# Redesigning a minibinder for a Bacillota thioesterase domain protein

The target was a thioesterase domain-containing protein from Bacillota, possibly represented by just one domain. The site lay mostly on β-strands and adjoining loops, combining a hydrophobic patch, a cluster of serines and threonines, and two lysines.

Target sequence: MIGEKVVLRYRMSAGDAHYAGQLVEGAHIVTAWGDVGTELAIRLFGDESLFVGYSEVRYTAPVYSGDWMEYSGWIEKVGNTSLTCHFEAHKVMGLADRDGKKGLADSAADVYPEPILCAYGTGTLMVKKDLQRPEFGDPKFQVR

Starting minibinder, 64 residues: GPLSINELQDALDESVDKADEEYGASQEILAETFQEVYEEVLGKEVTKEEFVEKFMKKMEKKMQ

Structure prediction before any mutation:
């Protein structure tokens, strides 16, 4: 890990759901990872960068409206004009009785004892050399 | 075999350095060109050197 892990947390709204009314589509996870990757690039190179692609994206659990997600990532390798990052998405809190079968109030929600991994992936971002400004980034990301 | 993630990153770095030095191309054009070459070579046996060559050929066409 170069520098430190970046984490963004927010709650899935009803407007984020796409399939079956409550299910949040996997593309939303990739969009959130865009922000994580942008923050990593700013901290490393002082530039928002451009994503050039993902080498891997895997979905491992569904995401529903009302879920509280943590989108995280870290830099695995720094090249001359690039950074390759690992990304994860975890569900950390959510509605306790989504199916209505437990007899709980609609507002009942749990903090999960362990975050539930919903996706992971690897992506690469690019900042051409003349745009790099590492002196305006985060000192923790500058290896000497 | 297909290029590893590390080999693709190295190919990106070399391609971007060469094309920037030769053409001064924008970051958007460089990223677009990488994505195009990557899609052409996906799942194929390609060396890093062949990747960079394909990249530079596409750059030449874009910058003429």
């Amino acid at each position: 890990m170069i520098g430190e892990k970046v984490v963004l947390r927010y709650r899935m709204s009803a407007g984020d759901a796409h399939y079956a009314g409550q299910l949040v589509e996997g593309a939303h996870i990739v969009t959130a990872w865009g922000d994580v990757g942008t923050e990593l690039a700013i901290r490393l190179f002082g530039d928002e960068s451009l994503f050039v692609g993902y080498s891997e994206v895997r979905y491992t659990a569904p995401v529903y409206s009302g879920d509280w997600m943590e989108y995280s990532g870290w830099i695995e390798k720094v090249g001359n004009t690039s950074l390759t990052c690992h990304f994860e998405a975890h569900k950390v809190m959510g509605l306790a009785d989504r199916d209505g079968k437990k007899g709980l109030a609609d507002s009942a929600a749990d903090v999960y004892p362990e975050p539930i991994l919903c996706a992971y992936g690897t992506g690469t971002l690019m900042v051409k050399k003349d745009l790099q400004r590492p002196e305006f980034g985060d000192p923790k990301f500058q290896v000497r | 075999g297909p290029l590893s993630i590390n080999e693709l990153q190295d190919a990106l770095d070399e391609s971007v350095d060469k094309a920037d030095e030769e053409y001064g191309a924008s970051q958007e054009i460089l990223a677009e060109t990488f994505q195009e070459v990557y899609e052409e070579v996906l799942g194929k046996e390609v060396t890093k050197e062949e990747f960079v060559e394909k990249f530079m050929k596409k750059m030449e066409k874009k910058m003429q």

All structures and effects came from computation rather than experiment. A script chose the swaps, and each variant was compared with the reference, the best design up to that point. Residues belong to the binder unless labelled as the target's.

## L12R/Q27T

L12, in helix 1, only grazed the target. Q27, in helix 2, lay against target L50, M126, V127, K128 and L131 and hydrogen-bonded to the backbone of target K128.

The predicted affinity with L12R/Q27T trailed far behind that of the starting design, and no reliable pose emerged. Threonine may have been too short to reach that backbone, though the bulky arginine could also have been responsible.

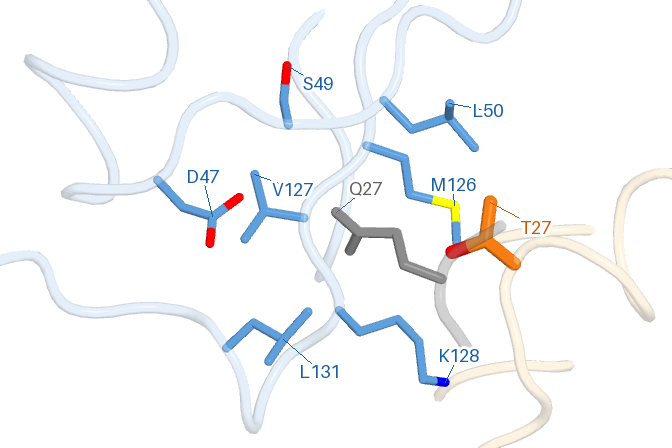
Q27T near target L50, M126 and K128, with the old side chain gray, the new one orange and target residues blue. Each close-up shows one of several predicted models, with close polar atoms joined by dashes; the text follows the consensus of the predictions, so the two can differ.

## D13A/A25M

D13, in helix 1, hydrogen-bonded to target N80, T81 and S82. A25, in a loop, bonded through its backbone to target K128.

With D13A/A25M, engagement was predicted to be badly impaired, and the binder could not be placed with confidence. Alanine's side chain cannot accept hydrogen bonds, so the hold on the target loop probably suffered.

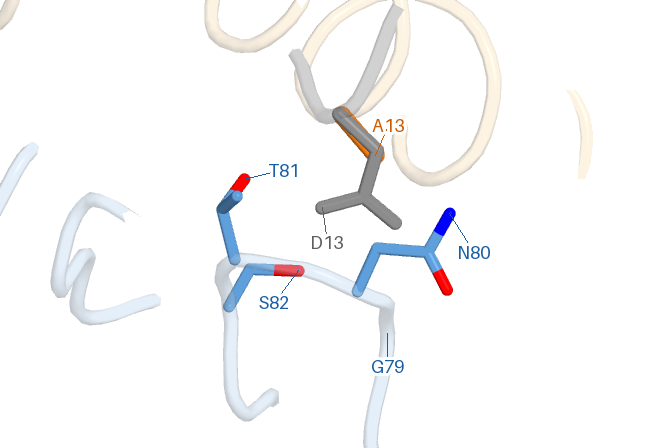
D13A overlaid on the earlier pose, beside target N80, T81 and S82.

## Q9E/D13Q/A25Y

Q9, in helix 1, hydrogen-bonded to the target's S82, T84 and K77 backbone. D13 held the neighboring target loop, and A25 met target K128.

The computed outcome was a steep decline in binding, with no dependable pose. Moving the negative charge from position 13 to 9 may have mismatched both sets of hydrogen bonds.

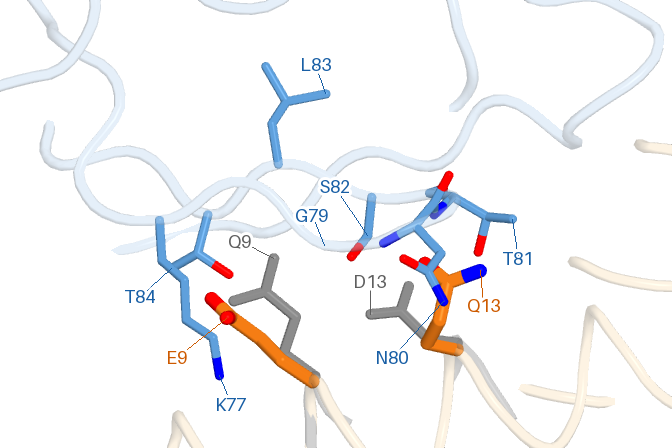
Q9E/D13Q overlaid on the earlier pose, near target K77, N80, S82 and T84.

## I5W/L12P

I5, early in helix 1, rested on target T122, while L12 brushed target V52, M126 and nearby residues.

Modelled affinity fell far short of the reference's, and the pose was uncertain. Proline lacks the backbone NH that a mid-helix position needs, so it may have distorted helix 1. Tryptophan's bulk was another possible cause.

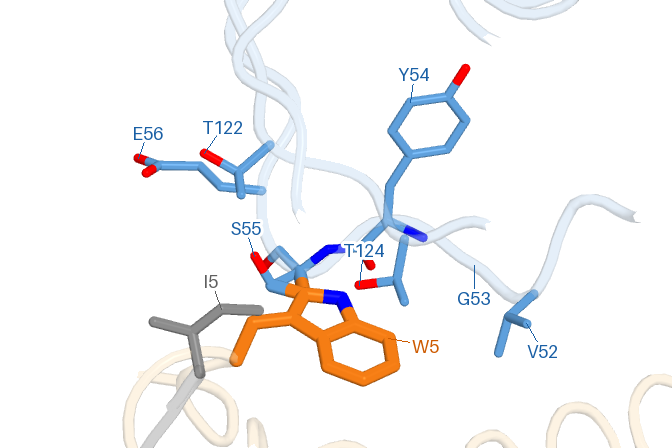
I5W near target S55, T122 and T124.

## Q9H/L12H

Histidines replaced Q9, with its bonds to target S82 and T84, and the lightly engaged L12.

Engagement was expected to be severely weakened, and no convincing complex appeared. Two rigid rings a turn apart may have fitted poorly against the target's strands.

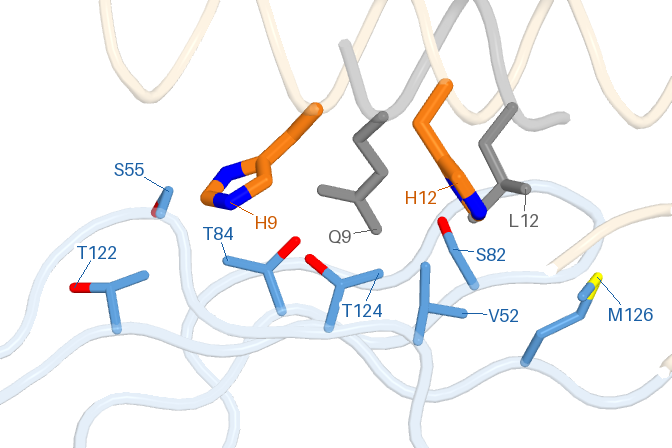
Q9H/L12H near target V52, S82, T84 and M126.

## I5Q/Q9Y/Q27E

I5 touched target T122, Q9 bonded to target S82 and T84, and Q27 reached the backbone of target K128.

The predicted result was a decline in binding, without a trustworthy pose. Glutamate matches glutamine's length but adds charge and loses a hydrogen-bond donor, which may not have suited the hydrophobic patch. The other swaps could also have contributed.

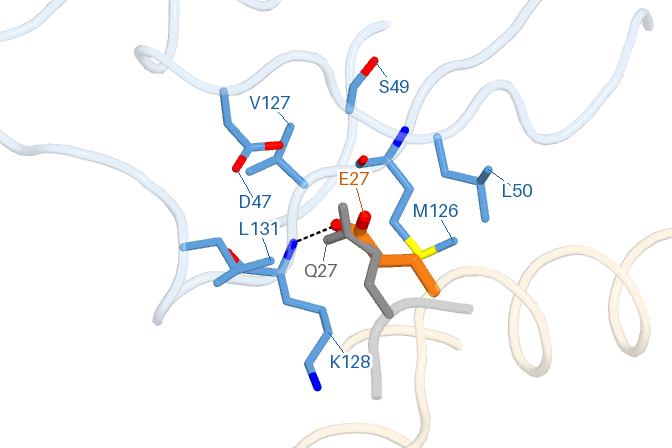
Q27E near target D47, L50 and K128.

## Q9L/D20Q

Q9 bonded to the target's hydroxyl cluster. D20, further along helix 1, formed a salt bridge with target K128, close to the like-charged target D130.

Computed affinity lagged far behind the reference's, and the binder's position was unresolved. Leucine cannot make those hydrogen bonds, nor glutamine a salt bridge, so either loss might explain it.

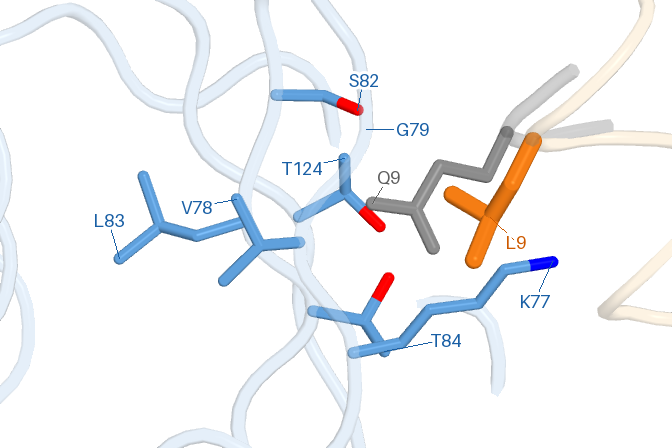
Q9L near target K77, S82 and T84.

## Q9N/A31L

Q9 reached target K77, S82 and T84, while A31, in helix 2, touched only target L50.

With Q9N/A31L, engagement was predicted to be enhanced, and this variant became the reference. N9 hydrogen-bonded to target T84 and T124, and L31 spread across target L50, V52 and M126. I5 lost its contact with target T122, and D13 lost some hydrogen bonding. Fuller hydrophobic coverage, a better-fitting amide or both presumably outweighed those losses.

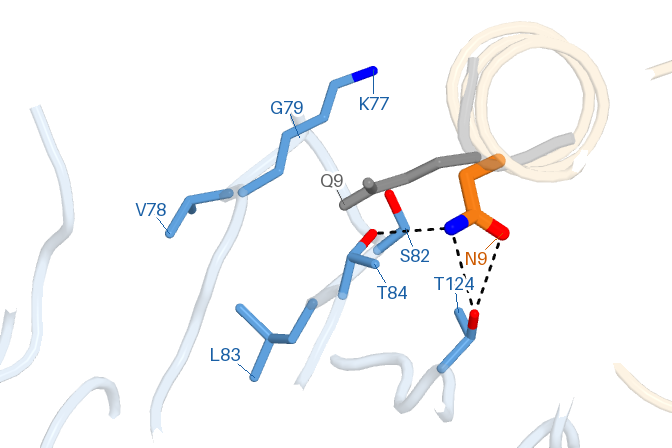
Q9N near target S82, T84 and T124.

## I5P/N6D/E22K

In helix 1, I5 now rested on target S55, N6 skimmed target K77, and E22 had no lasting target contact.

The modelled outcome was an improvement in binding, and all three swaps were carried forward. P5 still met target S55, D6 and K22 made no steady contacts, and N9 stopped packing against target S82. The contacts did not explain the gain. Helix stability might: proline is tolerated near a helix's start, and the helix dipole favors negative charge there and positive charge at the far end.

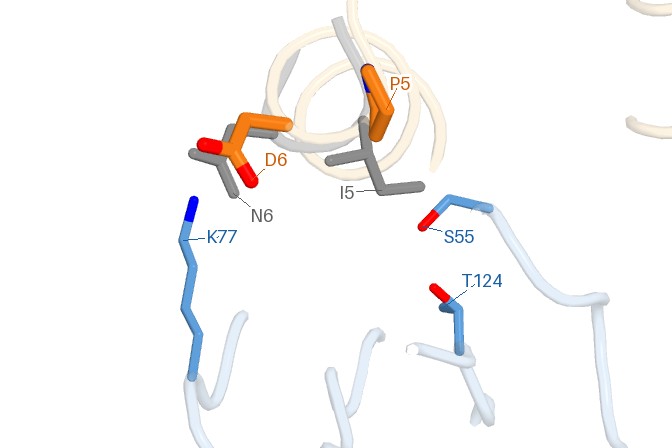
I5P/N6D near target S55, K77 and T124.

## D10P/Q27F

D10, in helix 1, formed a salt bridge with target K77, and Q27 bonded to the backbone of target K128.

Predicted affinity dropped far below the reference's, leaving no credible pose. Neither new side chain could reproduce those interactions, and proline may also have kinked the helix.

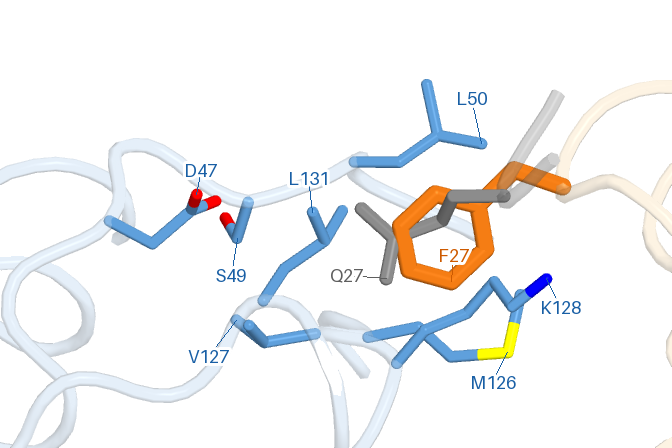
Q27F near target L50, K128 and L131.

## Q27N/K57A

Q27 nestled among target L50, M126, V127 and L131. K57, in helix 3, had no steady target partner.

Engagement was computed to be greatly impaired. N27 touched target L50 and K128 but lost the backbone hydrogen bond and its other packing, and E28 slipped off target L50. The shorter amide probably could not reach, although K57A was not tested separately.

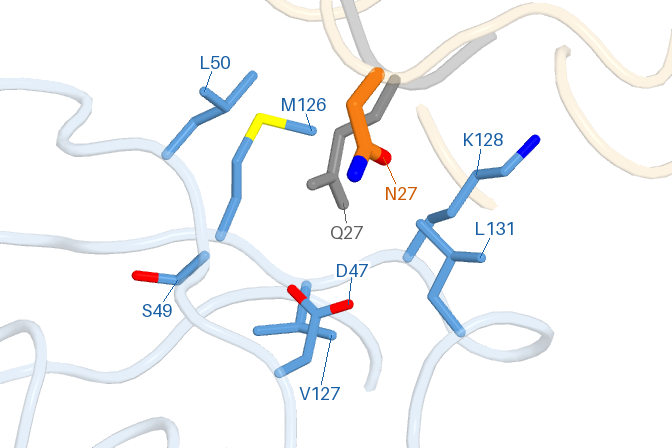
Q27N near target L50, M126 and K128.

## N9R/Q27N/Y38A

N9 bonded to target T84 and T124, and Q27 to the backbone of target K128. Y38, in helix 2, made no consistent target contact.

The expected result was a sharp decline in binding, with no settled pose. An oversized arginine may have compounded the shortening at position 27.

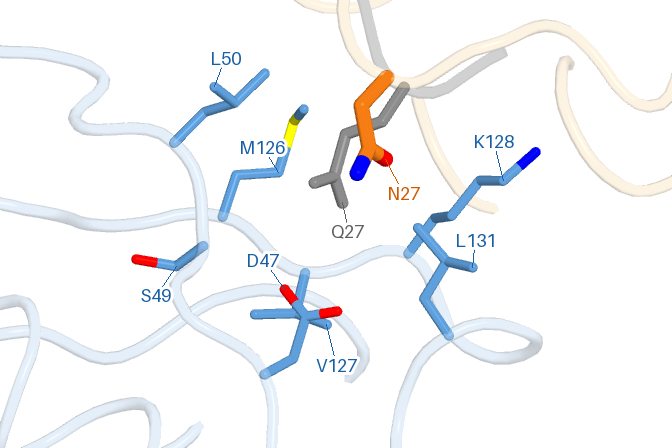
Q27N near target V127, K128 and L131.

## D20S/E28D

D20 paired with target K128, and E28, in helix 2, leaned on target L50.

Modelled affinity trailed the reference's by a wide margin. S20 still touched target K128 but without a salt bridge, D28 hardly reached target L50, and D17 lost its hydrogen bond to target N80. New contacts at L12, D13 and V16 apparently could not make up for the lost charge and reach.

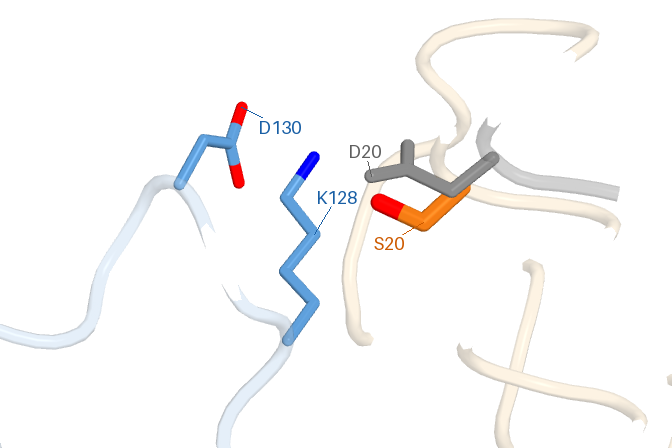
D20S beside target K128 and D130.

## D20R/S26D/F34L

D20 held target K128, which the loop residue S26 only grazed. F34, in helix 2, sat on target V52.

With these swaps, engagement was predicted to suffer heavily, and no reliable pose was found. Arginine could have repelled target K128, though its effect was not isolated.

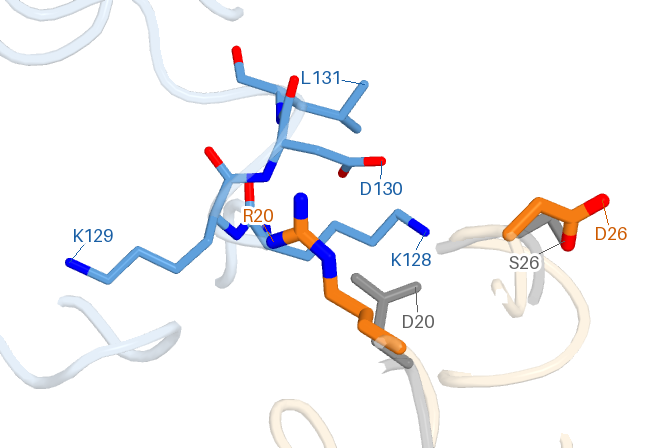
D20R/S26D overlaid on the earlier pose, near target K128, K129 and D130.

## N9Q/L31A/F34Y

N9 bonded to target T84 and T124, L31 covered the hydrophobic patch, and F34 touched target V52.

The computed outcome was a large decline in binding. Q9 regained its original hydrogen bonds, A31 reached only target L50, and Y34 stayed on target V52. D13 and V16 gained contacts, while P5 left target S55. Undoing Q9N/A31L seemed the likeliest cause, given the reduced hydrophobic coverage.

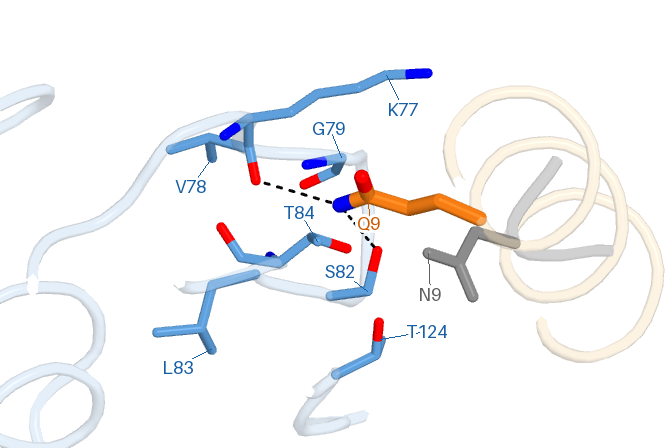
N9Q near target K77, S82, T84 and T124.

## L12R/V16I/D20G

Along helix 1, L12 lay against target M126, V16 against target T81, and D20 against target K128.

Expected affinity was far below the reference's. R12 shifted to target V52 and I16 added target M126, but G20 made no steady contact and N9 lost both threonine partners. The missing salt bridge probably hurt, and arginine may have nudged the helix out of position.

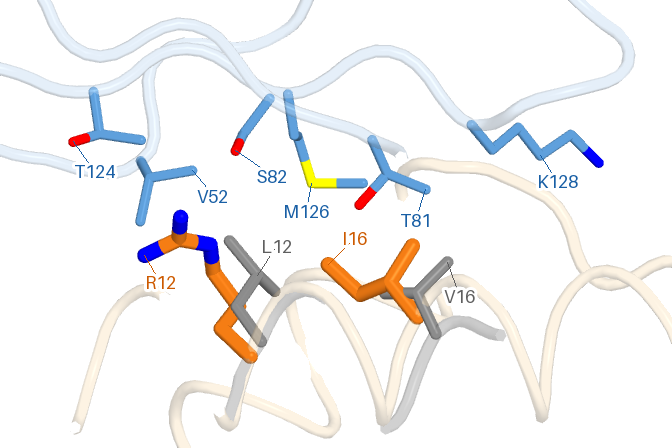
L12R/V16I near target V52, T81 and M126.

## L12V/D13T

L12 touched target M126, and D13 hydrogen-bonded to target T81 and S82.

Modelled engagement was severely impaired, and the pose was uncertain. Both replacements are β-branched, which helices tend to disfavor, and threonine probably could not mimic aspartate's hold on the target backbone.

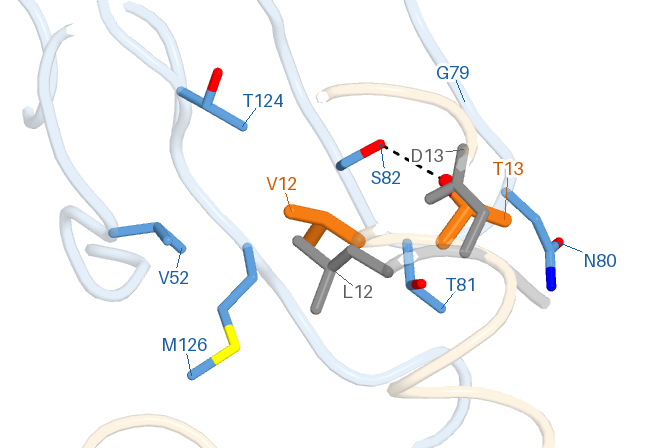
L12V/D13T near target T81, S82 and M126.

## F34Y/Y38K

F34 rested on target V52, while Y38, one turn along, had no lasting target contact.

The predicted outcome was an improvement in binding, and both swaps were kept. Y34 stayed on target V52, K38 made no steady contact, and Q35 gained a hydrogen bond to the backbone of target V52. Helix 2 may have settled differently, but neither swap could be credited alone.

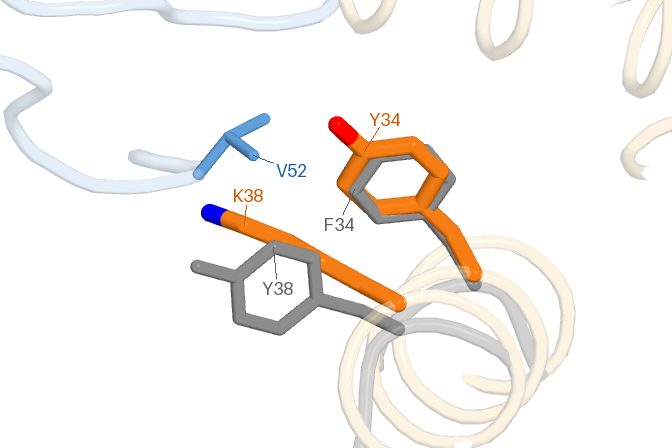
F34Y/Y38K near target V52.

## The final design and what the target wants

The best design combined Q9N/A31L, I5P/N6D/E22K and F34Y/Y38K, and was predicted to bind far better than the start.

Final sequence: GPLSPDELNDALDESVDKADEKYGASQEILLETYQEVKEEVLGKEVTKEEFVEKFMKKMEKKMQ

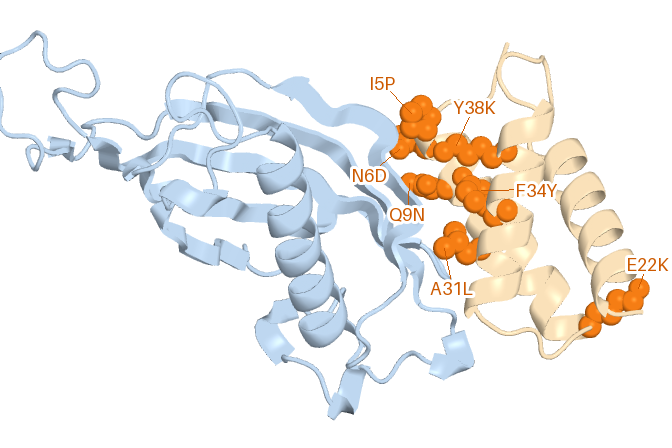
The final complex, with the target pale blue, the binder pale orange and side chains changed from the start as orange spheres.

Every variant combined swaps, so preferences at single positions are inferences. On helix 1, the predictions favored short polar side chains: asparagine at 9 for target T84 and T124, aspartate at 13 for target T81 and S82, and aspartates at 10 and 20 for target K77 and K128. L12 and V16 supplied nonpolar packing between them.

On helix 2, they favored leucine at 31 over target L50, V52 and M126, an aromatic ring at 34 on target V52, and glutamines at 27 and 35 to reach the target's backbone.

The predictions argued against replacing D13, D20 or Q27, putting bulky or charged residues at 9 or 12, and placing proline in the middle of helix 1.